# Reshaping a minibinder against a DUF596 domain-containing protein

The surface that our binder covered, on a DUF596 domain-containing protein, was built mostly from loops, with some helix and strand. It combined a leucine and several aromatic rings with a scattering of acidic side chains.

Here is the target: MLTSQEYNRIKTYSEFGSFYLLWGQCFPASSEVSNYSYEENKKIFFEVLNKLLKDGYLKLHKKGVLLKGSIDKQIQKFYMAFPNTEEDMEDGLWFYFDDCPAEPAWLKKDGTIEFC

And here is the starting minibinder, 78 residues long: MFVMAKVLKAERVGNLLHLELLINGKRYEVYADLSNSEFANVSLSDIVREISEVPGGIYYFLYEAKKSGDYSARRIDR

The binder's second helix lay against target L93 and Y96. Its second and third strands reached target E90, and its fourth strand ran alongside target F97 and D98. Every structure and binding effect we will discuss was computed rather than measured. Each design was made from, and compared with, the best one so far, which I will call the template.

## 1. K26H and R74G

We began with two positive charges on the binder. K26, on the third strand, formed salt bridges with target E87 and E90, while R74, on the fourth, rested against target D98. Together, K26H and R74G seemed to enhance predicted affinity, and this design became the template.

The histidine made a hydrogen bond to target E90, and the glycine had no lasting contact. Losing salt bridges hardly explains a gain, and neither replacement could be credited alone.

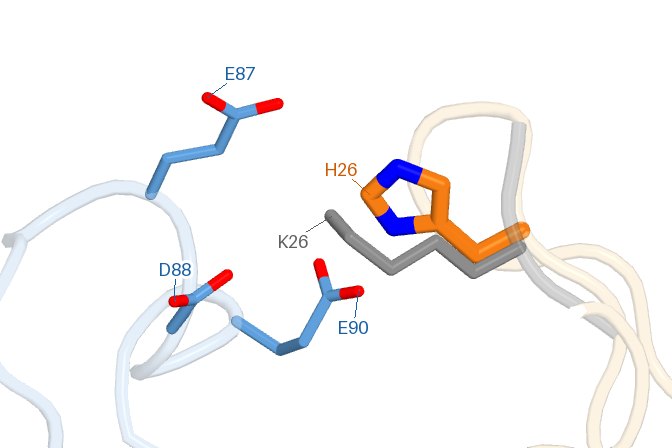
K26H beside target E87, D88 and E90, with the old side chain gray, the new one orange and target residues blue. Here and below, any dashes link polar atoms that lie close in one sampled model; the description keeps to bonds found in a majority of the models.

## 2. A73M and R78E

On the fourth strand, binder A73 touched target F97 and hydrogen-bonded through its backbone to target D98. At the binder's tail, R78 formed a salt bridge with target D99. In the prediction, A73M with R78E severely compromised affinity, so the template stayed.

Methionine kept the alanine's contacts, but the tail let go, and binder Y63 lost target Y96. Perhaps the extra bulk shifted the fit, or the glutamate was unwelcome near an acidic loop.

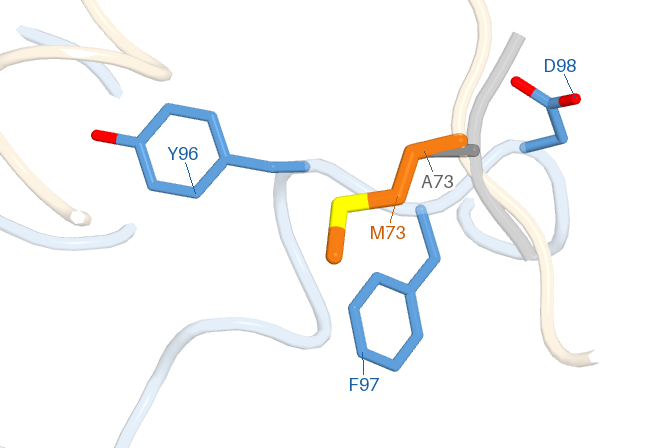
A73M with target Y96, F97 and D98.

## 3. H26N and I58Y

The binder's new H26 hydrogen-bonded to target E90, and I58, in the second helix, leaned on target L93. With H26N and I58Y, affinity was estimated to be far lower than the template's.

No reliable bound arrangement emerged, so there were no new contacts to inspect. A tyrosine ring may have been too large for the isoleucine's space, although the asparagine could also have contributed.

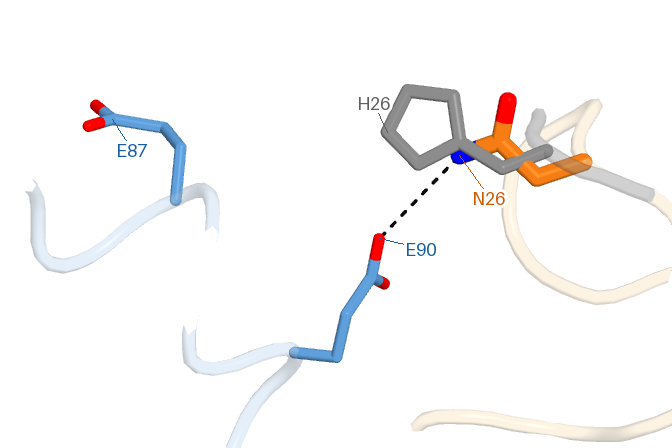
H26N near target E87 and E90.

## 4. G74R and R78M

Binder G74 had no stable partner, and binder R78 still paired with target D99. According to the structural model, G74R with R78M increased binding. This became the template, now differing from the start by K26H and R78M.

The restored arginine settled against target D98 again, while the methionine made no persistent contact. That recovered packing may have helped. Notice, though, that one improved design had removed R74 and another had put it back, so its own contribution remained unclear.

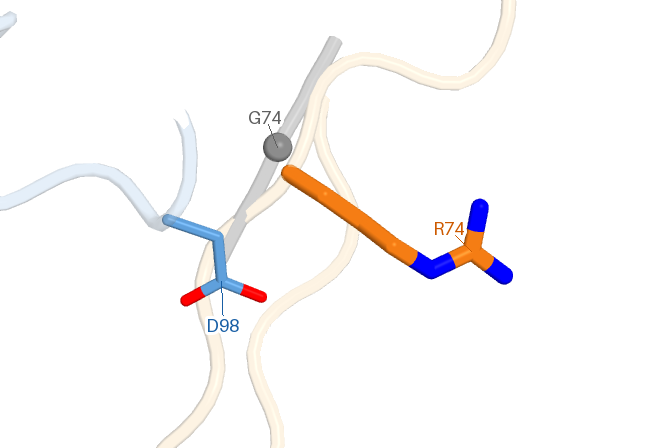
G74R next to target D98.

## 5. H26N and K66Y

Here H26N, at the binder's hydrogen bond to target E90, came with K66Y in the second helix. That lysine lay against target Y96, formed a salt bridge with target E103 and bonded to the backbone of target C116. The mutant was expected to bind much less avidly than the template.

Asparagine kept its hydrogen bond, and tyrosine reached all the lysine's partners, but with no charge to offer. Contacts around target D91 and L93 also rearranged. Losing the salt bridge was a plausible cost, though H26N had now appeared in two poor designs.

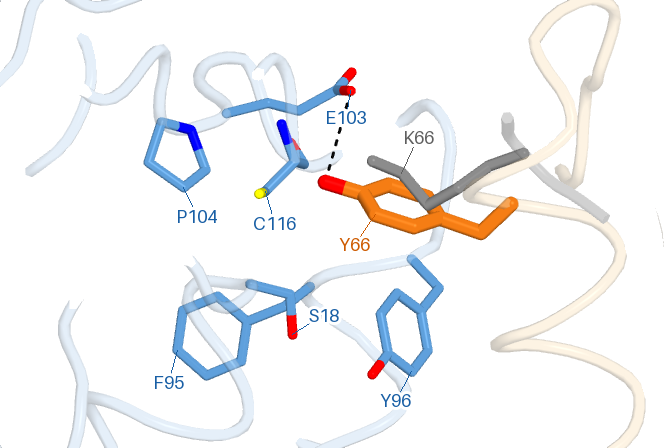
K66Y among target residues including Y96, E103 and C116.

## 6. Y28H and R74A

Binder Y28, on the third strand, lay against target E90 and F97 and hydrogen-bonded to that glutamate. Binder R74 touched target D98. Basically, Y28H with R74A pushed predicted binding downward.

Histidine retained the hydrogen bond and the contact with target F97, while alanine only grazed target D98. Binder R75 gained a salt bridge to target D88, but binder N24 and H26 lost their hydrogen bonds to the acidic loop. The larger tyrosine may have supported that polar network.

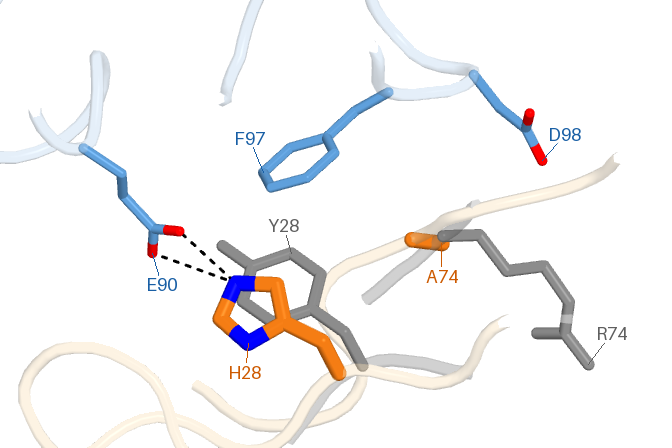
Y28H and R74A with target E90, F97 and D98.

## 7. N24K and Y59L

On the second strand, binder N24 hydrogen-bonded to target E90 and D91. In the second helix, binder Y59 nestled among target Y20, D91 and L93, bonding to the aspartate's backbone. N24K with Y59L seemed to diminish modelled affinity sharply.

Lysine formed a salt bridge with target D91. Leucine touched target Y20, L93 and Y96, but its side chain could not hydrogen-bond, and binder Y63 slipped off target Y96. The new charge pair apparently could not offset these losses.

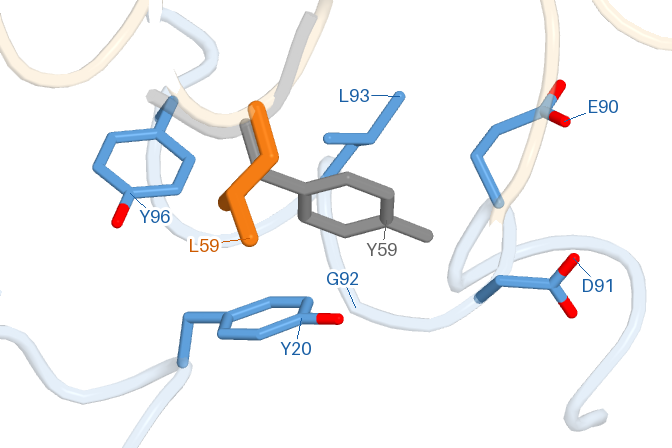
Y59L with nearby target residues, including Y20, D91, L93 and Y96.

## 8. I23K and S72T

Binder I23, on the second strand, sat against target E90 and L93, and binder S72, on the fourth, hydrogen-bonded to target D98. The replacements I23K and S72T badly compromised computed affinity.

Lysine made salt bridges to target E90 and D91 and still touched target L93, while threonine merely brushed target K63 and D98. Binder V3, N24 and Y63 each lost a contact. A charge beside a hydrophobic patch may have been costly, as may the loss of the serine's bond.

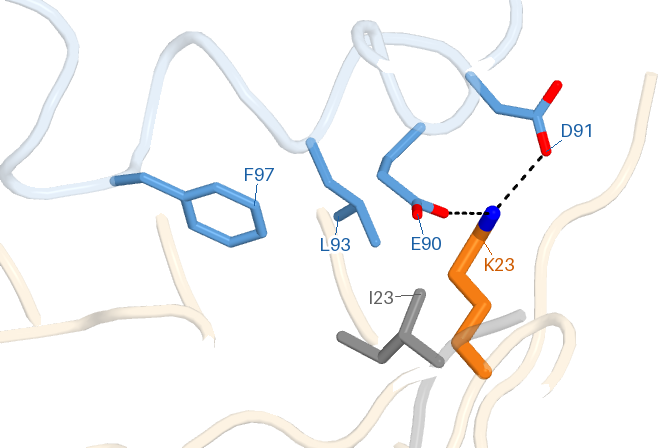
I23K with target E90, D91, L93 and F97.

## 9. L62W and K66D

A helical turn apart, binder L62 and K66 both touched target Y96, and the lysine also held target E103 and C116. The affinity of the L62W and K66D variant was estimated to fall far below the template's.

Tryptophan contacted target Y96 and F97, and binder Y63 lost its hold on that tyrosine. Aspartate gave up the lysine's polar bonds and brought a negative charge close to target E103. Repulsion was a likely contributor, although the bulky ring could have shared the blame.

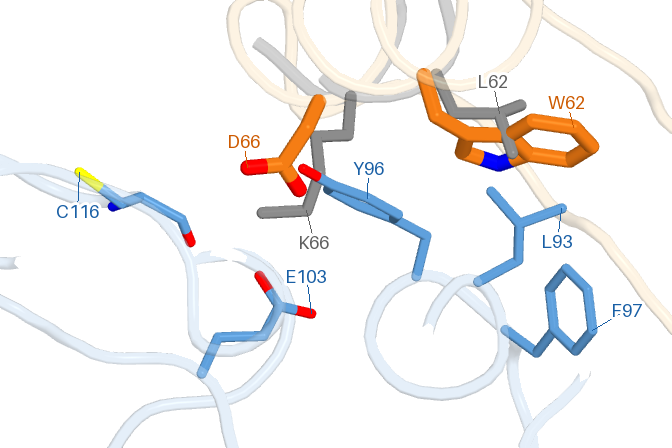
K66D and L62W with target L93, Y96, F97, E103 and C116.

## 10. Y28I and A73Q

Binder Y28 and A73 both met target F97 from their strands, while hydrogen-bonding to target E90 and D98 respectively. According to the structural model, Y28I with A73Q greatly decreased binding.

The binder could not be placed with any certainty, leaving us only chemistry to reason from. Isoleucine lacked the tyrosine's ring and hydroxyl, and glutamine may have crowded a spot where the two backbones came close.

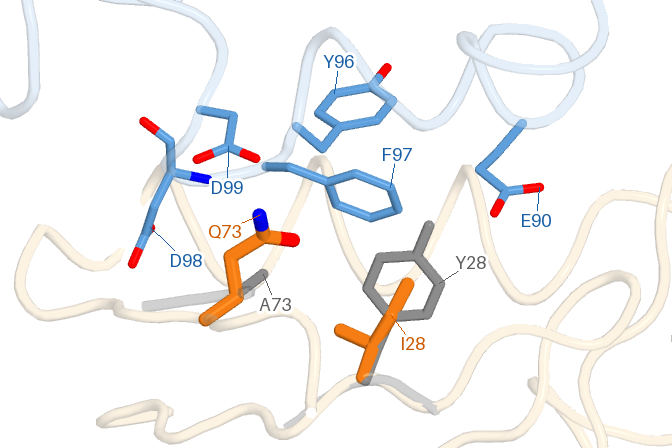
A73Q and Y28I, overlaid on the template's pose, with target E90, Y96, F97, D98 and D99.

## 11. I58W and Y59V

These neighbours in the binder's second helix both touched target L93, with Y59 also reaching target Y20 and D91. The mutant carrying I58W and Y59V was expected to bind far less avidly than the template.

Again, there was no trustworthy picture of the complex. Tryptophan might have overfilled one site, while valine was too short and nonpolar to do the tyrosine's job at the other.

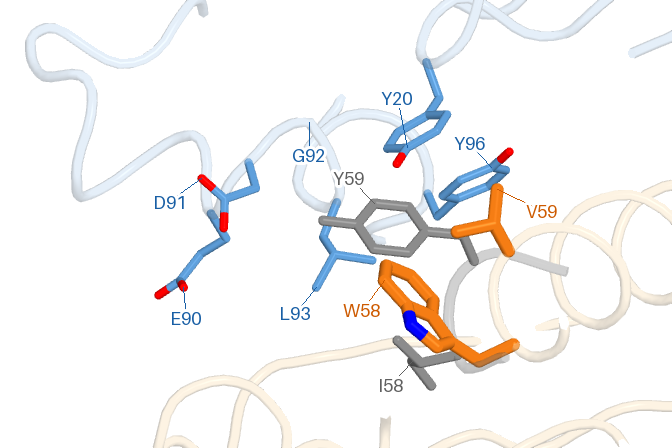
Y59V and I58W with target residues including Y20, D91 and L93.

## 12. Y28N and Y63W

Two binder tyrosines were replaced here: Y28, against target E90 and F97, and Y63, which met target S18 and Y96 from the second helix. Basically, Y28N with Y63W pushed computed binding steeply downward.

Asparagine kept target F97 but lost target E90. Tryptophan lay against target G17, S18 and C116, leaving target Y96. Binder N24 and R74 also lost contacts, though binder R75 paired with target D88. Each tyrosine may have spanned a gap that its replacement fitted poorly.

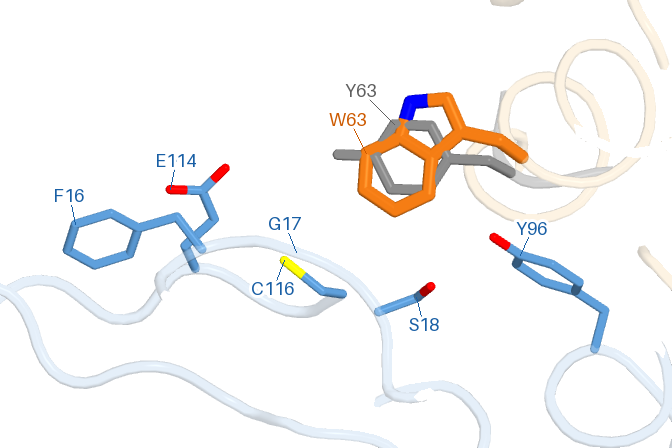
Y63W among target residues including G17, S18, Y96 and C116.

## 13. V3R and Y59H

Binder V3, in a loop near the start of the chain, touched target D91 and L93, as did binder Y59. V3R with Y59H seemed to diminish predicted affinity.

Arginine formed a salt bridge with target D91 but left target L93, and binder N24 lost its hydrogen bonds. Histidine still touched target Y20 and L93 and bonded to the backbone of target D91. That might explain why the drop was milder than in the designs with leucine or valine there.

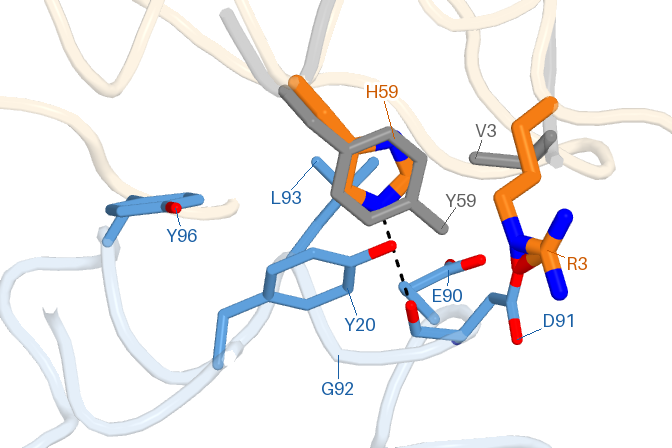
Y59H and V3R facing target residues including Y20, D91 and L93.

## 14. I58L

Binder I58 rested on target L93, and I58L changed only the branching of this helical side chain. The replacement boosted predicted affinity and was carried into the template.

Leucine touched the same target residue, so the contacts alone did not explain the gain. It may have fitted more comfortably, and leucine generally favors helices more than isoleucine does. It also avoided the bulk of the aromatic rings tried here.

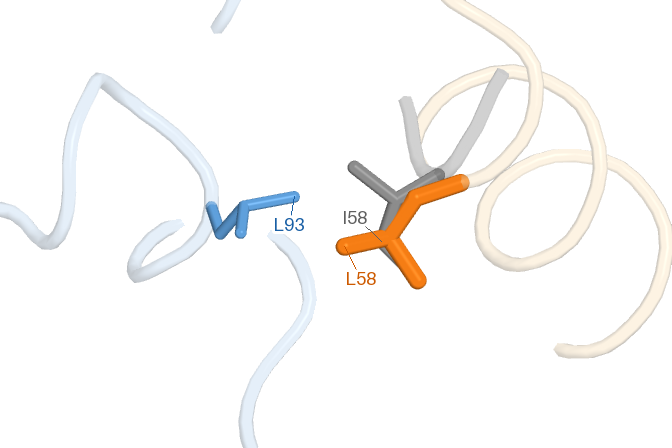
I58L beside target L93.

## 15. I23L

The same exchange came next on the second strand, where binder I23 touched target L93 in the new template. The I23L variant's affinity was estimated to be much lower than the template's.

Leucine reached target E90, L93 and F97. Binder L62 gained target L93, while binder Y63 lost target S18. These contacts offered no clear explanation, but isoleucine's branching near the backbone suits strands, and its shape may have mattered here.

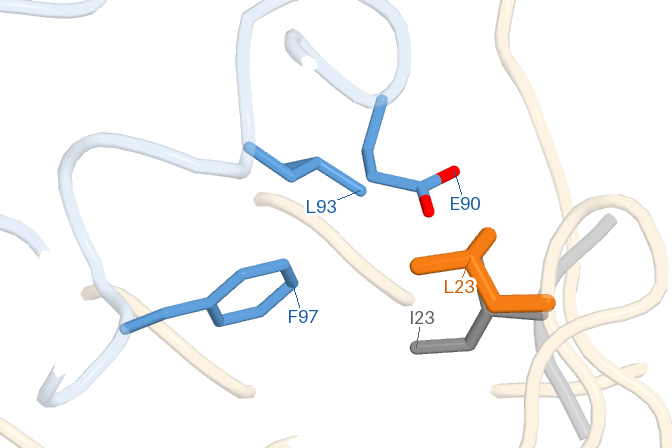
I23L with target E90, L93 and F97.

## 16. V3M and Y59M

Binder V3 lay against target D91 and L93, while binder Y59 touched target Y20 and L93 and bonded to the backbone of target D91. In the structural model, V3M with Y59M decreased binding drastically.

The methionines kept the packing, adding target E90 and Y96 respectively. However, both position 59 and binder N24 lost their hydrogen bonds to target D91. Wider packing was probably a poor substitute for those bonds.

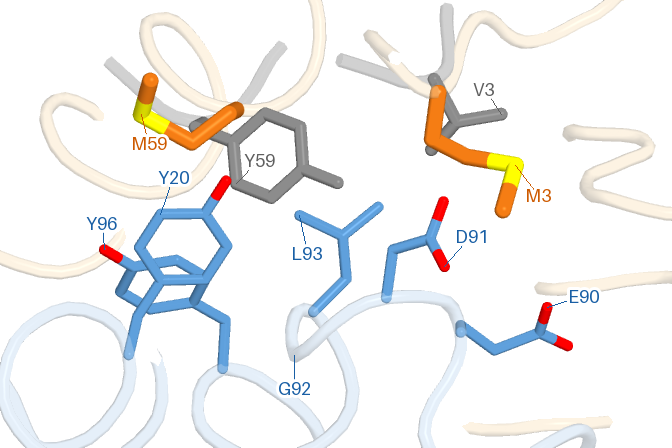
Y59M and V3M with target Y20, E90, D91, G92, L93 and Y96.

## 17. L22E and N24D

On the binder's second strand, L22 had no regular contact with the target, whereas N24 hydrogen-bonded to target E90 and D91. Put simply, L22E with N24D drove predicted binding far down.

The glutamate found no partner, and the aspartate lost the asparagine's bonds while sitting near target E90. Like charges probably repelled, though replacing the leucine might also have unsettled the binder's fold.

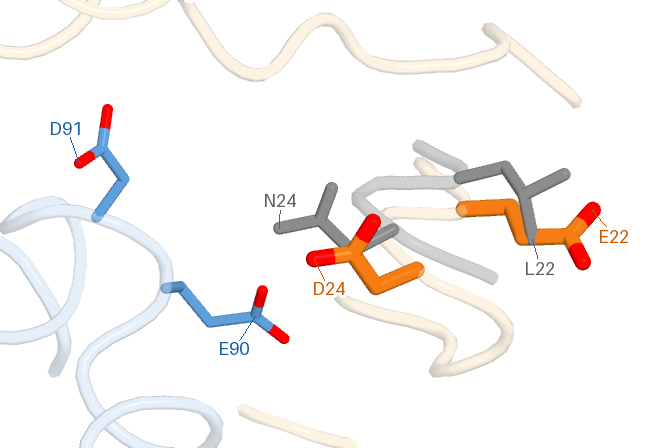
N24D and L22E with target E90 and D91.

## 18. F2I and R74H

Binder F2, in the opening loop, only skimmed target Y20, and binder R74 leaned on target D98. With F2I and R74H, the mutant was expected to bind much less avidly than the template.

Isoleucine made no sustained contact, and histidine still touched target D98. Such small changes left the large drop unexplained.

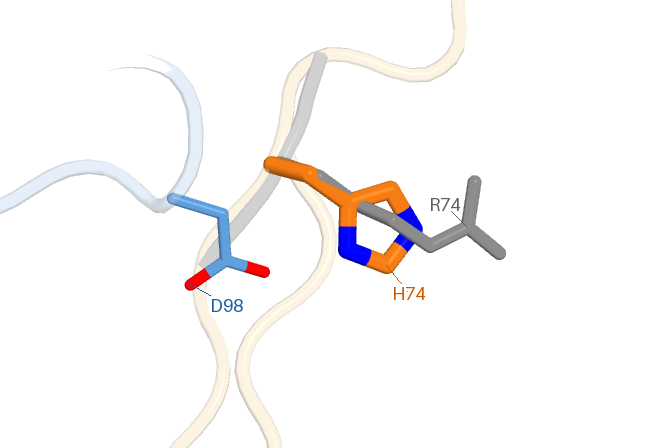
R74H next to target D98.

## What the target asked of a binder

The best overall was design 14, carrying K26H, I58L and R78M. It was predicted to bind far better than the start, with a confidently modelled interface.

Here is its sequence: MFVMAKVLKAERVGNLLHLELLINGHRYEVYADLSNSEFANVSLSDIVREISEVPGGLYYFLYEAKKSGDYSARRIDM

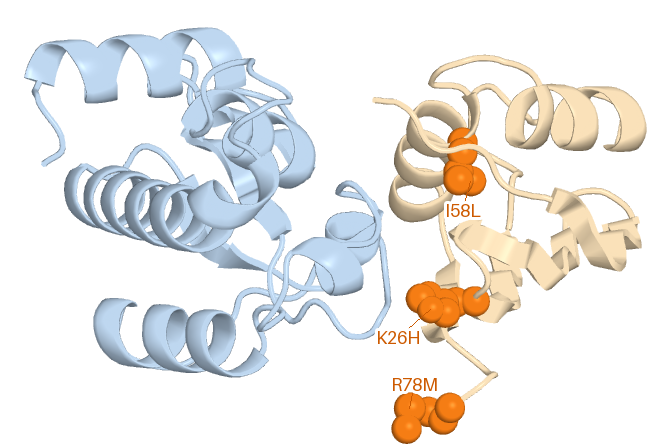
The whole final complex, with the target pale blue, the binder pale orange and side chains that differ from the start as orange spheres.

So what should we take away? Around target L93, the predictions favored modest aliphatic side chains on the binder: valine at 3, isoleucine at 23 and leucine at 58. Only the last two preferences were tested in isolation, so the rest are inferences from paired replacements.

Along the binder's helix, the predictions favored Y59 for its ring and its bond to the backbone of target D91, L62 and Y63 against target Y96, and a positive K66 opposite target E103. Facing target E90 and D91, they favored the hydrogen-bonding side chains of binder N24, H26 and Y28. A small A73 suited the place where the binder's backbone paired with that of target D98.

The things to avoid, by these predictions, were acidic side chains near target E90 or E103, extra bulk at binder positions 58 and 73, and new salt bridges bought at the price of existing packing and hydrogen bonds.